The target is a DUF2508 domain-containing protein from the Terrabacteria group.

Target sequence: MLFSRKGKLKKEFDDKLVSSIKETKEALQSAKVIEELTADYNLNVIAERKRAESIHYYLYKEARVRHVLIK

Starting antibody Fv, numbered sequentially along each chain: VH: EVQLQQSGAELVKPGASVKLSCKASGYTFTDYFIHWVKQRPGQGLEWIGLISSDFGATYYNEKFKTRATLTVDKSSSTAYMQLSSLTSEDSAVYYCARRDSYYGIKFFAVWGTGTTVTVSS VL: QIVLTQSPALMAASPGEKVTITCSVSSSVSSYRMHWYQQKSETSPKPWIYGSSNLVSGVPIRFSGSGSGTSYSLTISSLEAEDAATYYCQQQSGSEITFGGGTKLEIK

Predicted structure:
């Protein structure tokens, strides 16, 4: 059964969004562990965690707007 | 007051698994990591690993990586540690702990009440 | 693997005596990453000294900490009965968090 070109494009975008959310979650998890295990106050480590956090939550909000199921 | 209340003593057989709990109160649970520490009777302390209370991101001491599993439940402000394939070497008191930072220096400021695990045949 | 060796493992001293407990480290660590904990029988450890020399709030001023590199110490200038406990040093170097074996201090 053929599906419409609109349905195919939406699915492709949503699949890429889900993949990006998983990748940015892993990056955020890694940045938070590095920050916890950094014994000294380190502005670069803190900034990287904040960057990773902002990117991940932005993508998560986009998925909610698009009604994309995320696990 | 900041508290980490741990579950009660466990008596288990070799080869079994155990799941220990650590309930936090008096602070915003998701703002801190929870660390786990092992203390054998009359002996020193061994660091097991850590978990972020928000995402459940973990890092393990290599010695424990294959048998310890750390998890969190944000809704109940509770951290868990599961130990599998228990042996007599696992008989110990297990602590959860929170690190605080004073003037940029991080140390274990808050310790849980401890859970005694006894592995016997 | 960084090893912390505490000495002595067990000691006894009389009230009023000066007590020194040492923590030797297998390779140099920053003094800001060396900490001490006090643990009494049947209780959880308590933070005692952080960054090698800073007393945690509420710790009596008869306690002091010092050291650098591979050698650190905790000193009690005049021992009191309530100081009977086990003392642990702890370091962090990178992702490596390790503790000493402890020094049990008893009152004669």
């Amino acid at each position: 059964m053929l599906f419409s070109r609109k349905g195919k494009l939406k699915k492709e975008f949503d699949d890429k969004l889900v993949s990006s959310i998983k990748e940015t979650k892993e990056a955020l998890q890694s940045a938070k562990v590095i920050e916890e295990l950094t014994a000294d106050y380190n502005l670069n480590v803190i900034a990287e965690r904040k960057r990773a956090e902002s990117i991940h939550y932005y993508l998560y909000k986009e998925a909610r707007v698009r009604h994309v199921l995320i696990k | 007051e900041v508290q980490l209340q741990q579950s009660g003593a466990e008596l288990v057989k070799p080869g079994a698994s155990v799941k220990l709990s650590c309930k936090a109160s008096g602070y915003t649970f998701t703002d801190y990591f929870i660390h786990w520490v092992k203390q054998r009777p009359g002996q020193g302390l061994e660091w097991i690993g850590l978990i972020s209370s928000d995402f459940g991101a973990t890092y393990y001491n290599e010695k424990f990586k294959t048998r310890a599993t750390l998890t969190v439940d944000k809704s109940s402000s509770t951290a868990y540690m599961q130990l599998s394939s228990l042996t007599s070497e696992d008989s110990a008191v297990y602590y959860c702990a929170r690190r605080d930072s004073y003037y940029g220096i991080k140390f274990f400021a808050v310790w849980g009440t401890g859970t005694t695990v006894t592995v016997s045949s | 693997q960084i090893v912390l060796t505490q000495s002595p493992a067990l000691m006894a001293a009389s009230p009023g005596e000066k007590v020194t407990i040492t923590c030797s480290v297998s390779s140099s660590v920053s003094s800001y990453r060396m900490h001490w904990y006090q643990q009494k029988s049947e209780t959880s450890p308590k933070p005692w000294i952080y960054g090698s020399s800073n007393l945690v709030s509420g710790v009596p001023i008869r306690f002091s900490g010092s050291g650098s590199g591979t050698s650190y110490s905790l000193t009690i200038s005049s021992l009191e009965a309530e100081d009977a406990a086990t003392y642990y040093c702890q370091q962090q170097s990178g992702s490596e968090i390790t503790f000493g074996g402890g020094t049990k201090l008893e009152i004669k």

Every structure and binding outcome below was predicted by computation, and none was measured.

## Variant 1: heavy L50I and G104N

Heavy Leu50 lay against the target's Val33 and Leu37, while heavy Gly104 only grazed Ala39, Asp40 and Tyr41. The variant scored below the starting design and was dropped. Ile50 kept only Leu37, Asn104 found no steady partner, and heavy His35 lost its hydrogen bond to target Glu36. Isoleucine's branching near the backbone may have fitted this hydrophobic patch less well, though either mutation could have been responsible.

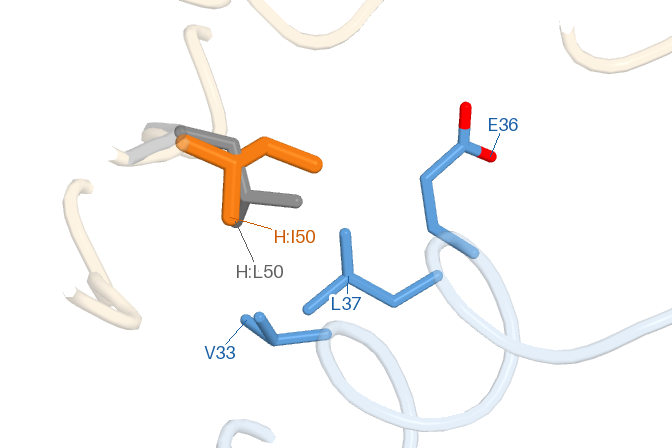
Heavy L50I beside target Val33, Glu36 and Leu37, with the old binder overlaid on the new pose and the old side chain gray, the new one orange and the target's residues blue. Each close-up shows one of several predicted models, with close polar atoms joined by dashes; the text goes by what most predictions agree on, which may be fewer bonds.

## Variant 2: heavy F33M and light S95F

Heavy Phe33 covered target Lys32, Val33 and Glu36, and light Ser95 brushed Leu37. This pair ranked about level with the starting design and was not kept. Met33 held the same partners, and Phe95 reached target Ile34 and Leu37. Flexible methionine apparently could stand in for the ring, although a gain at one site might have masked a loss at the other.

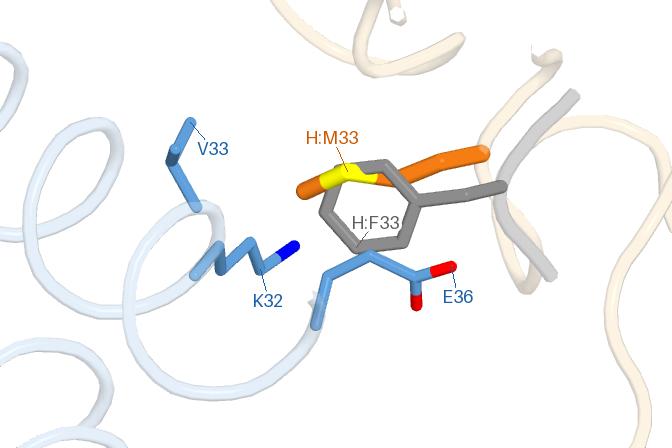
Heavy F33M with target Lys32, Val33 and Glu36.

## Variant 3: heavy S52F and A57D

Heavy Ser52 had no steady target contact, and heavy Ala57 rested against target Gln29. The variant was far less likely to bind, by the model, which could not place it reliably. With no contacts to read, I could only suspect that a bulky ring or a new charge disturbed CDR-H2.

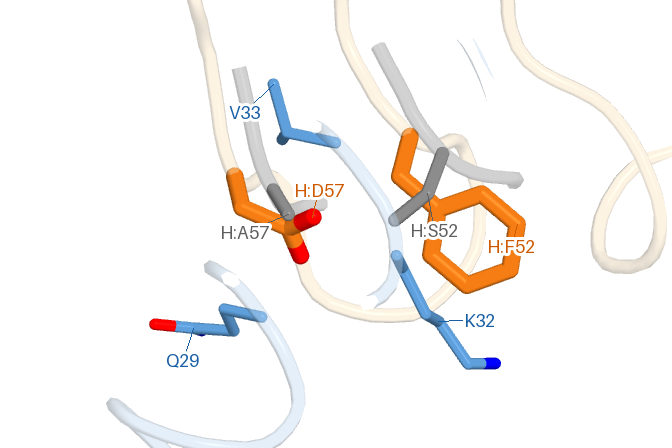
Heavy A57D and S52F near target Gln29, Lys32 and Val33.

## Variant 4: heavy F33L and H35I

Both heavy Phe33 and heavy His35 touched target Glu36, the histidine through a hydrogen bond. Replacing them ranked far worse and left no trustworthy complex. Isoleucine cannot donate a side-chain hydrogen bond, so the glutamate may have lacked a partner, but the smaller residue at heavy 33 could also have contributed.

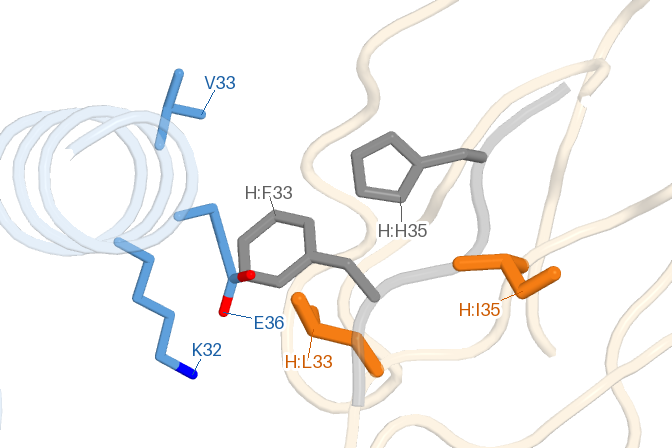
Heavy F33L and H35I by target Lys32, Val33 and Glu36.

## Variant 5: heavy L50R and K106Y

Heavy Leu50 contacted target Val33 and Leu37, while heavy Lys106 hydrogen-bonded to the backbone of Glu35, Glu36 and Thr38. The variant was predicted to bind far worse, and its placement was uncertain. Arginine would have brought charge to a greasy patch, and tyrosine may have been too bulky beside that backbone.

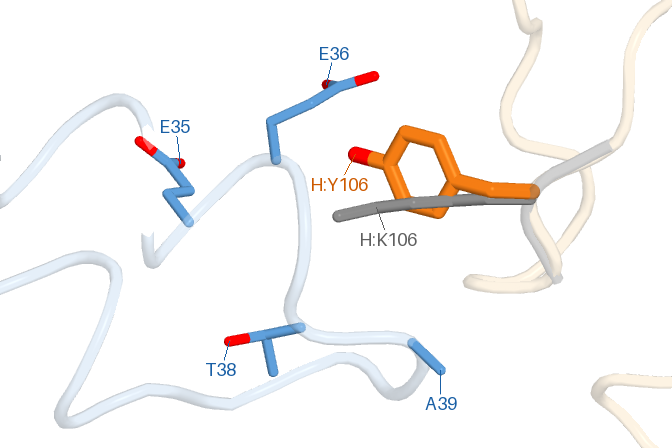
Heavy K106Y with target Glu35, Glu36, Thr38 and Ala39, the variant overlaid on the earlier design's pose.

## Variant 6: heavy F55I and K106H

Heavy Phe55 spanned target Leu28, Gln29, Lys32 and His56, and heavy Lys106 bonded to the backbone around Glu36. The pair scored above the starting design and became the working design. Ile55 gave up His56, kept the other partners and added a hydrogen bond from its backbone to Gln29. His106 bonded to the backbone of target Ala39 instead. The smaller isoleucine may have let CDR-H2 settle closer to the helix, though the two effects were not separated.

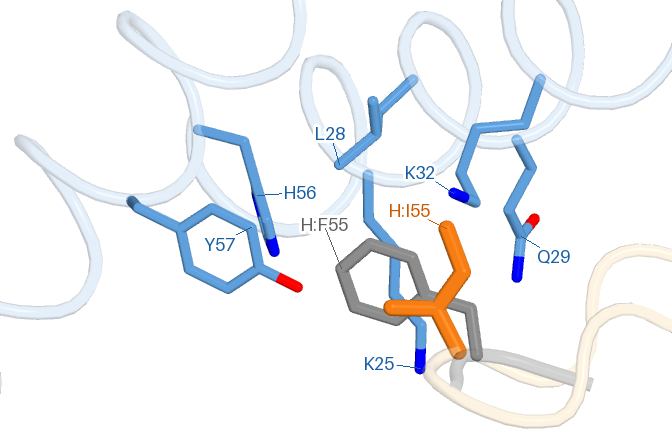
Heavy F55I among target Lys25, Leu28, Gln29, Lys32, His56 and Tyr57.

## Variant 7: heavy S52D and A57D

In the working design, heavy Ser52 just reached target Lys32, and heavy Ala57 still met Gln29. By the score, the double aspartate was far inferior, and no dependable binding geometry emerged. Despite the nearby lysine, adding carboxylates so close to heavy Asp54 may have caused repulsion within the loop or cost too much to bury.

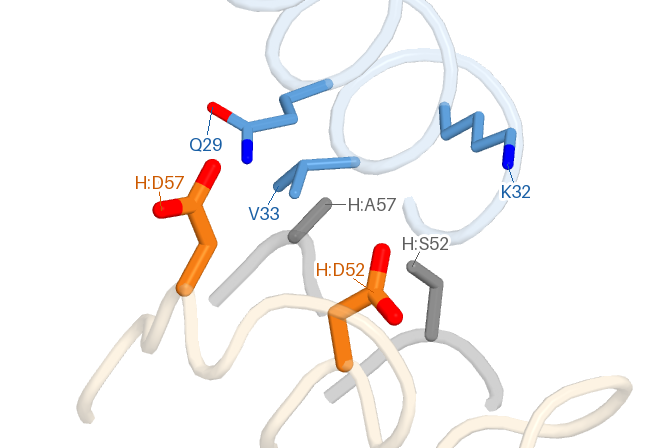
Heavy A57D and S52D near target Gln29, Lys32 and Val33.

## Variant 8: heavy F33W and light Q92F

Heavy Phe33 sat over target Lys32, Val33 and Glu36, and light Gln92 hydrogen-bonded to the backbone of Leu37. The variant ranked worse than the working design. Trp33 added a hydrogen bond to Glu36, but heavy His35 lost its own, and heavy His106 lost its bond to Ala39. Phe92 touched target Leu37 and Ala39 without replacing the glutamine's bond. The extra bulk probably did not repay the lost polar contacts.

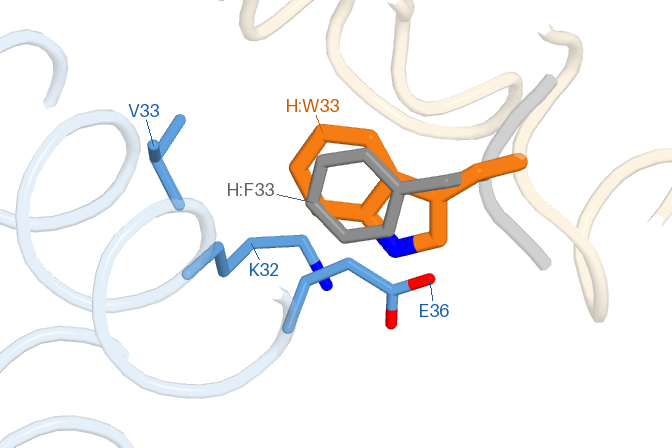
Heavy F33W against target Lys32, Val33 and Glu36.

## Variant 9: heavy F33W and light G94H

Tryptophan again replaced heavy Phe33 over target Lys32, Val33 and Glu36, this time alongside a mutation of light Gly94, which skimmed Leu37. The result was predicted to bind worse. Trp33 kept those partners, His94 remained marginal, and heavy Ile55 lost its backbone bond to target Gln29. Both tryptophan variants shed hydrogen bonds elsewhere, suggesting that the larger ring nudged the interface.

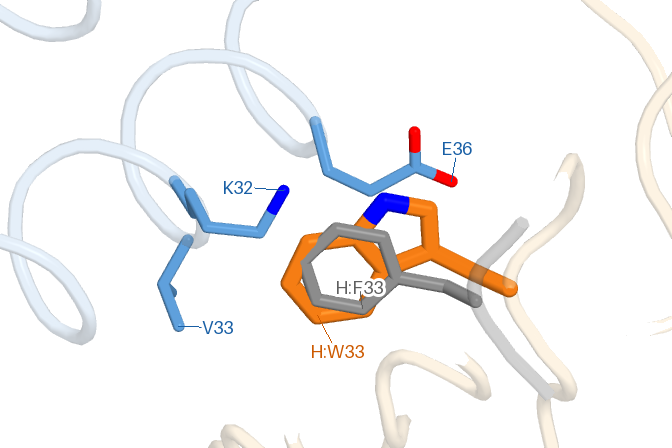
Heavy F33W beside target Lys32, Val33 and Glu36.

## Variant 10: heavy F33H and H35N

These mutations replaced heavy Phe33, the cover over target Lys32, Val33 and Glu36, and heavy His35, a hydrogen-bond partner of Glu36. The variant scored far below the working design and could not be docked with confidence. Asparagine can donate hydrogen bonds but may have been too short, while histidine offered Val33 a less hydrophobic face.

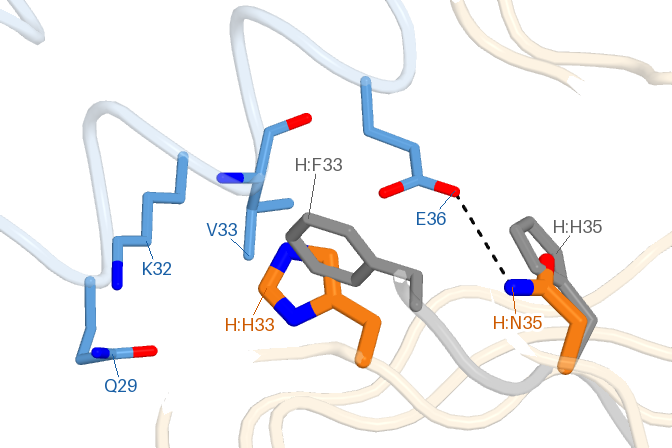
Heavy F33H and H35N with target Gln29, Lys32, Val33 and Glu36.

## Variant 11: heavy F33V and A57P

Heavy Phe33 lay along the target helix at Lys32, Val33 and Glu36, with heavy Ala57 nearby on Gln29. By the model, this variant was far less likely to bind, and its position was unresolved. Valine probably lacked the ring's reach, and proline may have distorted CDR-H2.

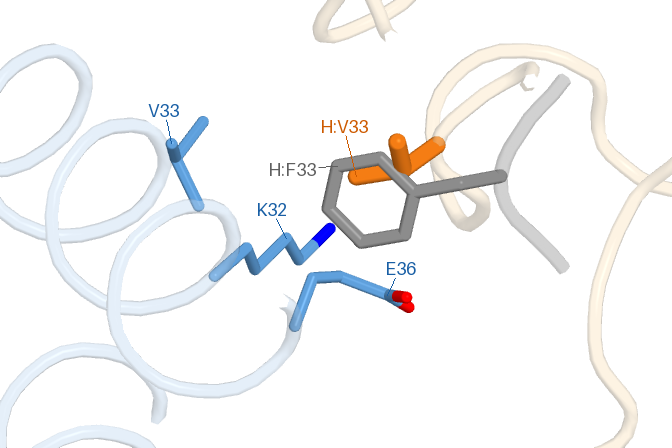
Heavy F33V near target Lys32, Val33 and Glu36.

## Variant 12: light S93R and G94F

Light Ser93 had no lasting target contact, and light Gly94 only skimmed target Leu37. The variant was superior by the score and became the working design. Phe94 settled against target Ile34 and Leu37, while Arg93 found no steady partner. Light Arg33 traded contact with Ala39 for a hydrogen bond to the Thr38 backbone, and heavy Ile55 reached Lys25. Covering hydrophobic surface with the new ring was the likeliest benefit, though an indirect effect of the arginine remained possible.

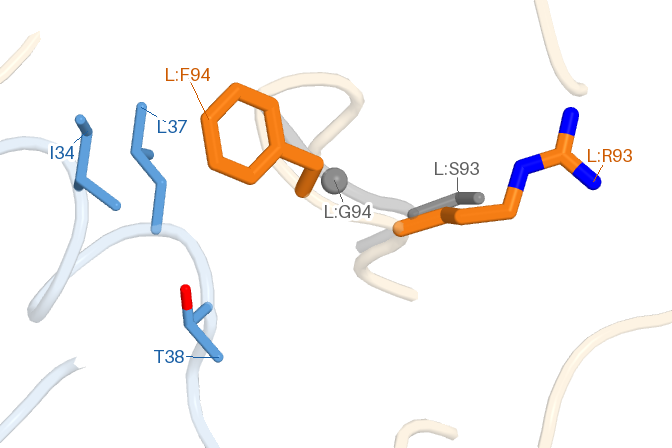
Light G94F and S93R with target Ile34, Leu37 and Thr38.

## Variant 13: heavy Y59D and light F94M

Heavy Tyr59 leaned on target Val33 and Leu37, and light Phe94 on Ile34 and Leu37. Changing both ranked far worse. Asp59 kept only Val33, while Met94 lost Ile34 and hardly reached Leu37. Removing both rings probably uncovered the hydrophobic patch, and aspartate put a charge beside it.

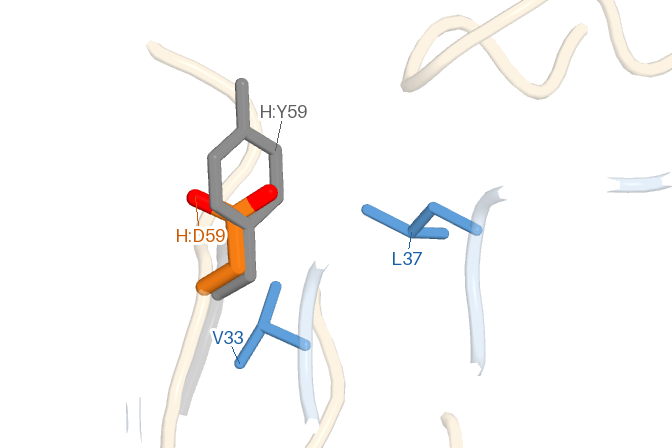
Heavy Y59D with target Val33 and Leu37.

## Variant 14: light F94Y and S95I

Light Phe94 covered target Ile34 and Leu37, whereas light Ser95 had only a faint contact with Leu37. The variant was predicted to bind far worse. Ile95 met Leu37, but Tyr94 lost Ile34 and nearly lost Leu37, and light Arg33 no longer bonded to the Thr38 backbone. Either the added hydroxyl or the branched neighbour may have displaced the ring.

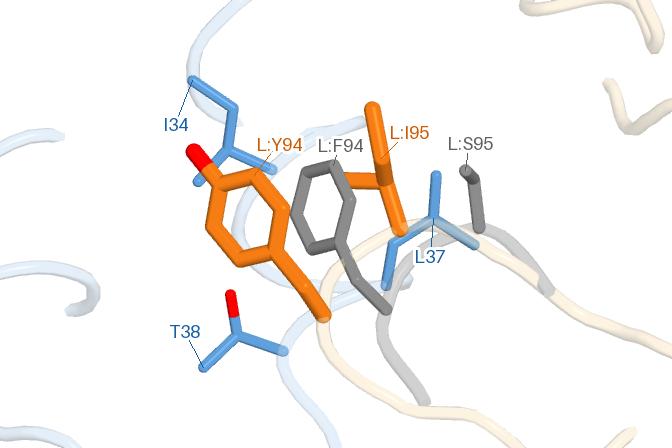
Light F94Y and S95I near target Ile34, Leu37 and Thr38.

## Variant 15: heavy A57G and light E96D

Heavy Ala57 touched target Gln29, and light Glu96 had no steady target contact. The pair scored above the working design and replaced it. Gly57 only grazed Gln29 and Val33, and Asp96 made no lasting contact. Heavy framework residue Trp47 now met target Leu37, while heavy Ile55 lost Lys32. The contacts did not clearly explain the gain, though the shorter side chains may have allowed a snugger fit.

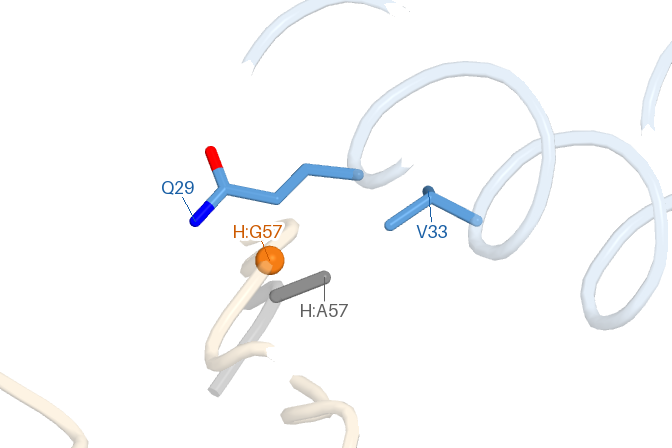
Heavy A57G beside target Gln29 and Val33.

## Variant 16: heavy S52Y and light Q92Y

Heavy Ser52 lay at the edge of target Lys32, and light Gln92 hydrogen-bonded to the Leu37 backbone. The double tyrosine ranked far worse, with no credible complex. As with the earlier aromatic substitutions at these positions, crowding or loss of the glutamine's bond was a plausible cause.

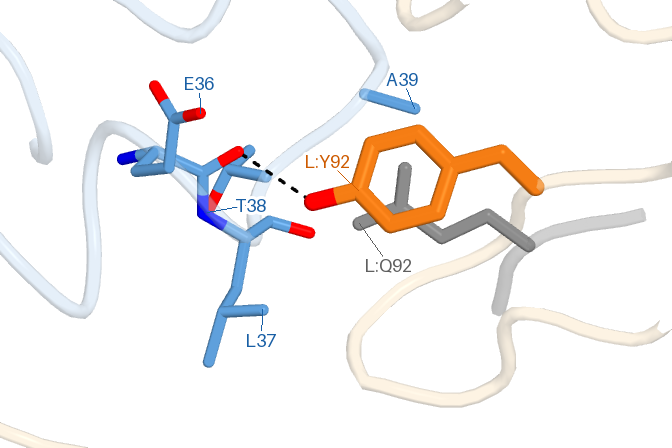
Light Q92Y with target Glu36, Leu37, Thr38 and Ala39.

## The resulting design and the target's preferences

The best design was variant 15, carrying heavy F55I, A57G and K106H with light S93R, G94F and E96D. It was predicted to bind far better than the start, with moderate confidence in the modelled interface.

Final sequence: VH: EVQLQQSGAELVKPGASVKLSCKASGYTFTDYFIHWVKQRPGQGLEWIGLISSDIGGTYYNEKFKTRATLTVDKSSSTAYMQLSSLTSEDSAVYYCARRDSYYGIHFFAVWGTGTTVTVSS VL: QIVLTQSPALMAASPGEKVTITCSVSSSVSSYRMHWYQQKSETSPKPWIYGSSNLVSGVPIRFSGSGSGTSYSLTISSLEAEDAATYYCQQQRFSDITFGGGTKLEIK

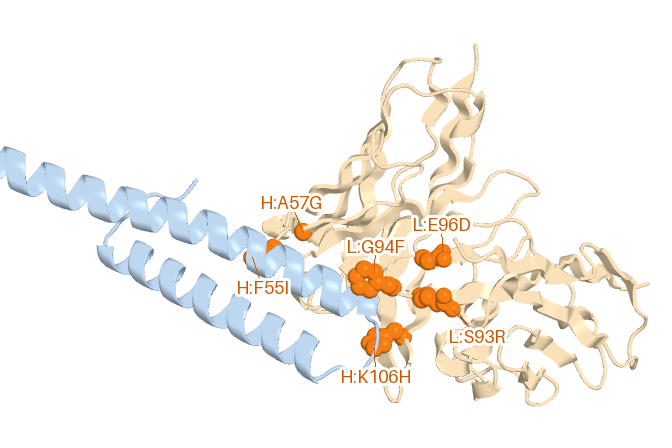
The whole final complex, with the target pale blue, the binder pale orange and side chains that differ from the start as orange spheres.

The predictions favored hydrophobic cover for the target's helical Val33, Ile34 and Leu37, supplied by heavy Phe33, Trp47, Leu50 and Tyr59 and light Phe94. Further along the helix, aliphatic heavy Ile55 suited Lys25, Leu28 and Gln29.

Around that patch, they favored matched polar partners. Heavy His35 hydrogen-bonded to target Glu36, while heavy Asp54 and light Arg33 formed salt bridges with Lys32 and Asp40. The target backbone from Glu36 to Ala39 took hydrogen bonds from heavy Arg99 and His106 and light Gln92 and Arg33.

Because mutations came in pairs, the cautions are inferences. The predictions favored keeping heavy 52 and 57 small and uncharged, and disfavored charge at heavy 50 or 59, replacement of heavy His35 and aromatic rings at light 92. At heavy 33, only the methionine variant kept pace with phenylalanine, and at light 94, the histidine, methionine and tyrosine variants all ranked worse than their parent designs.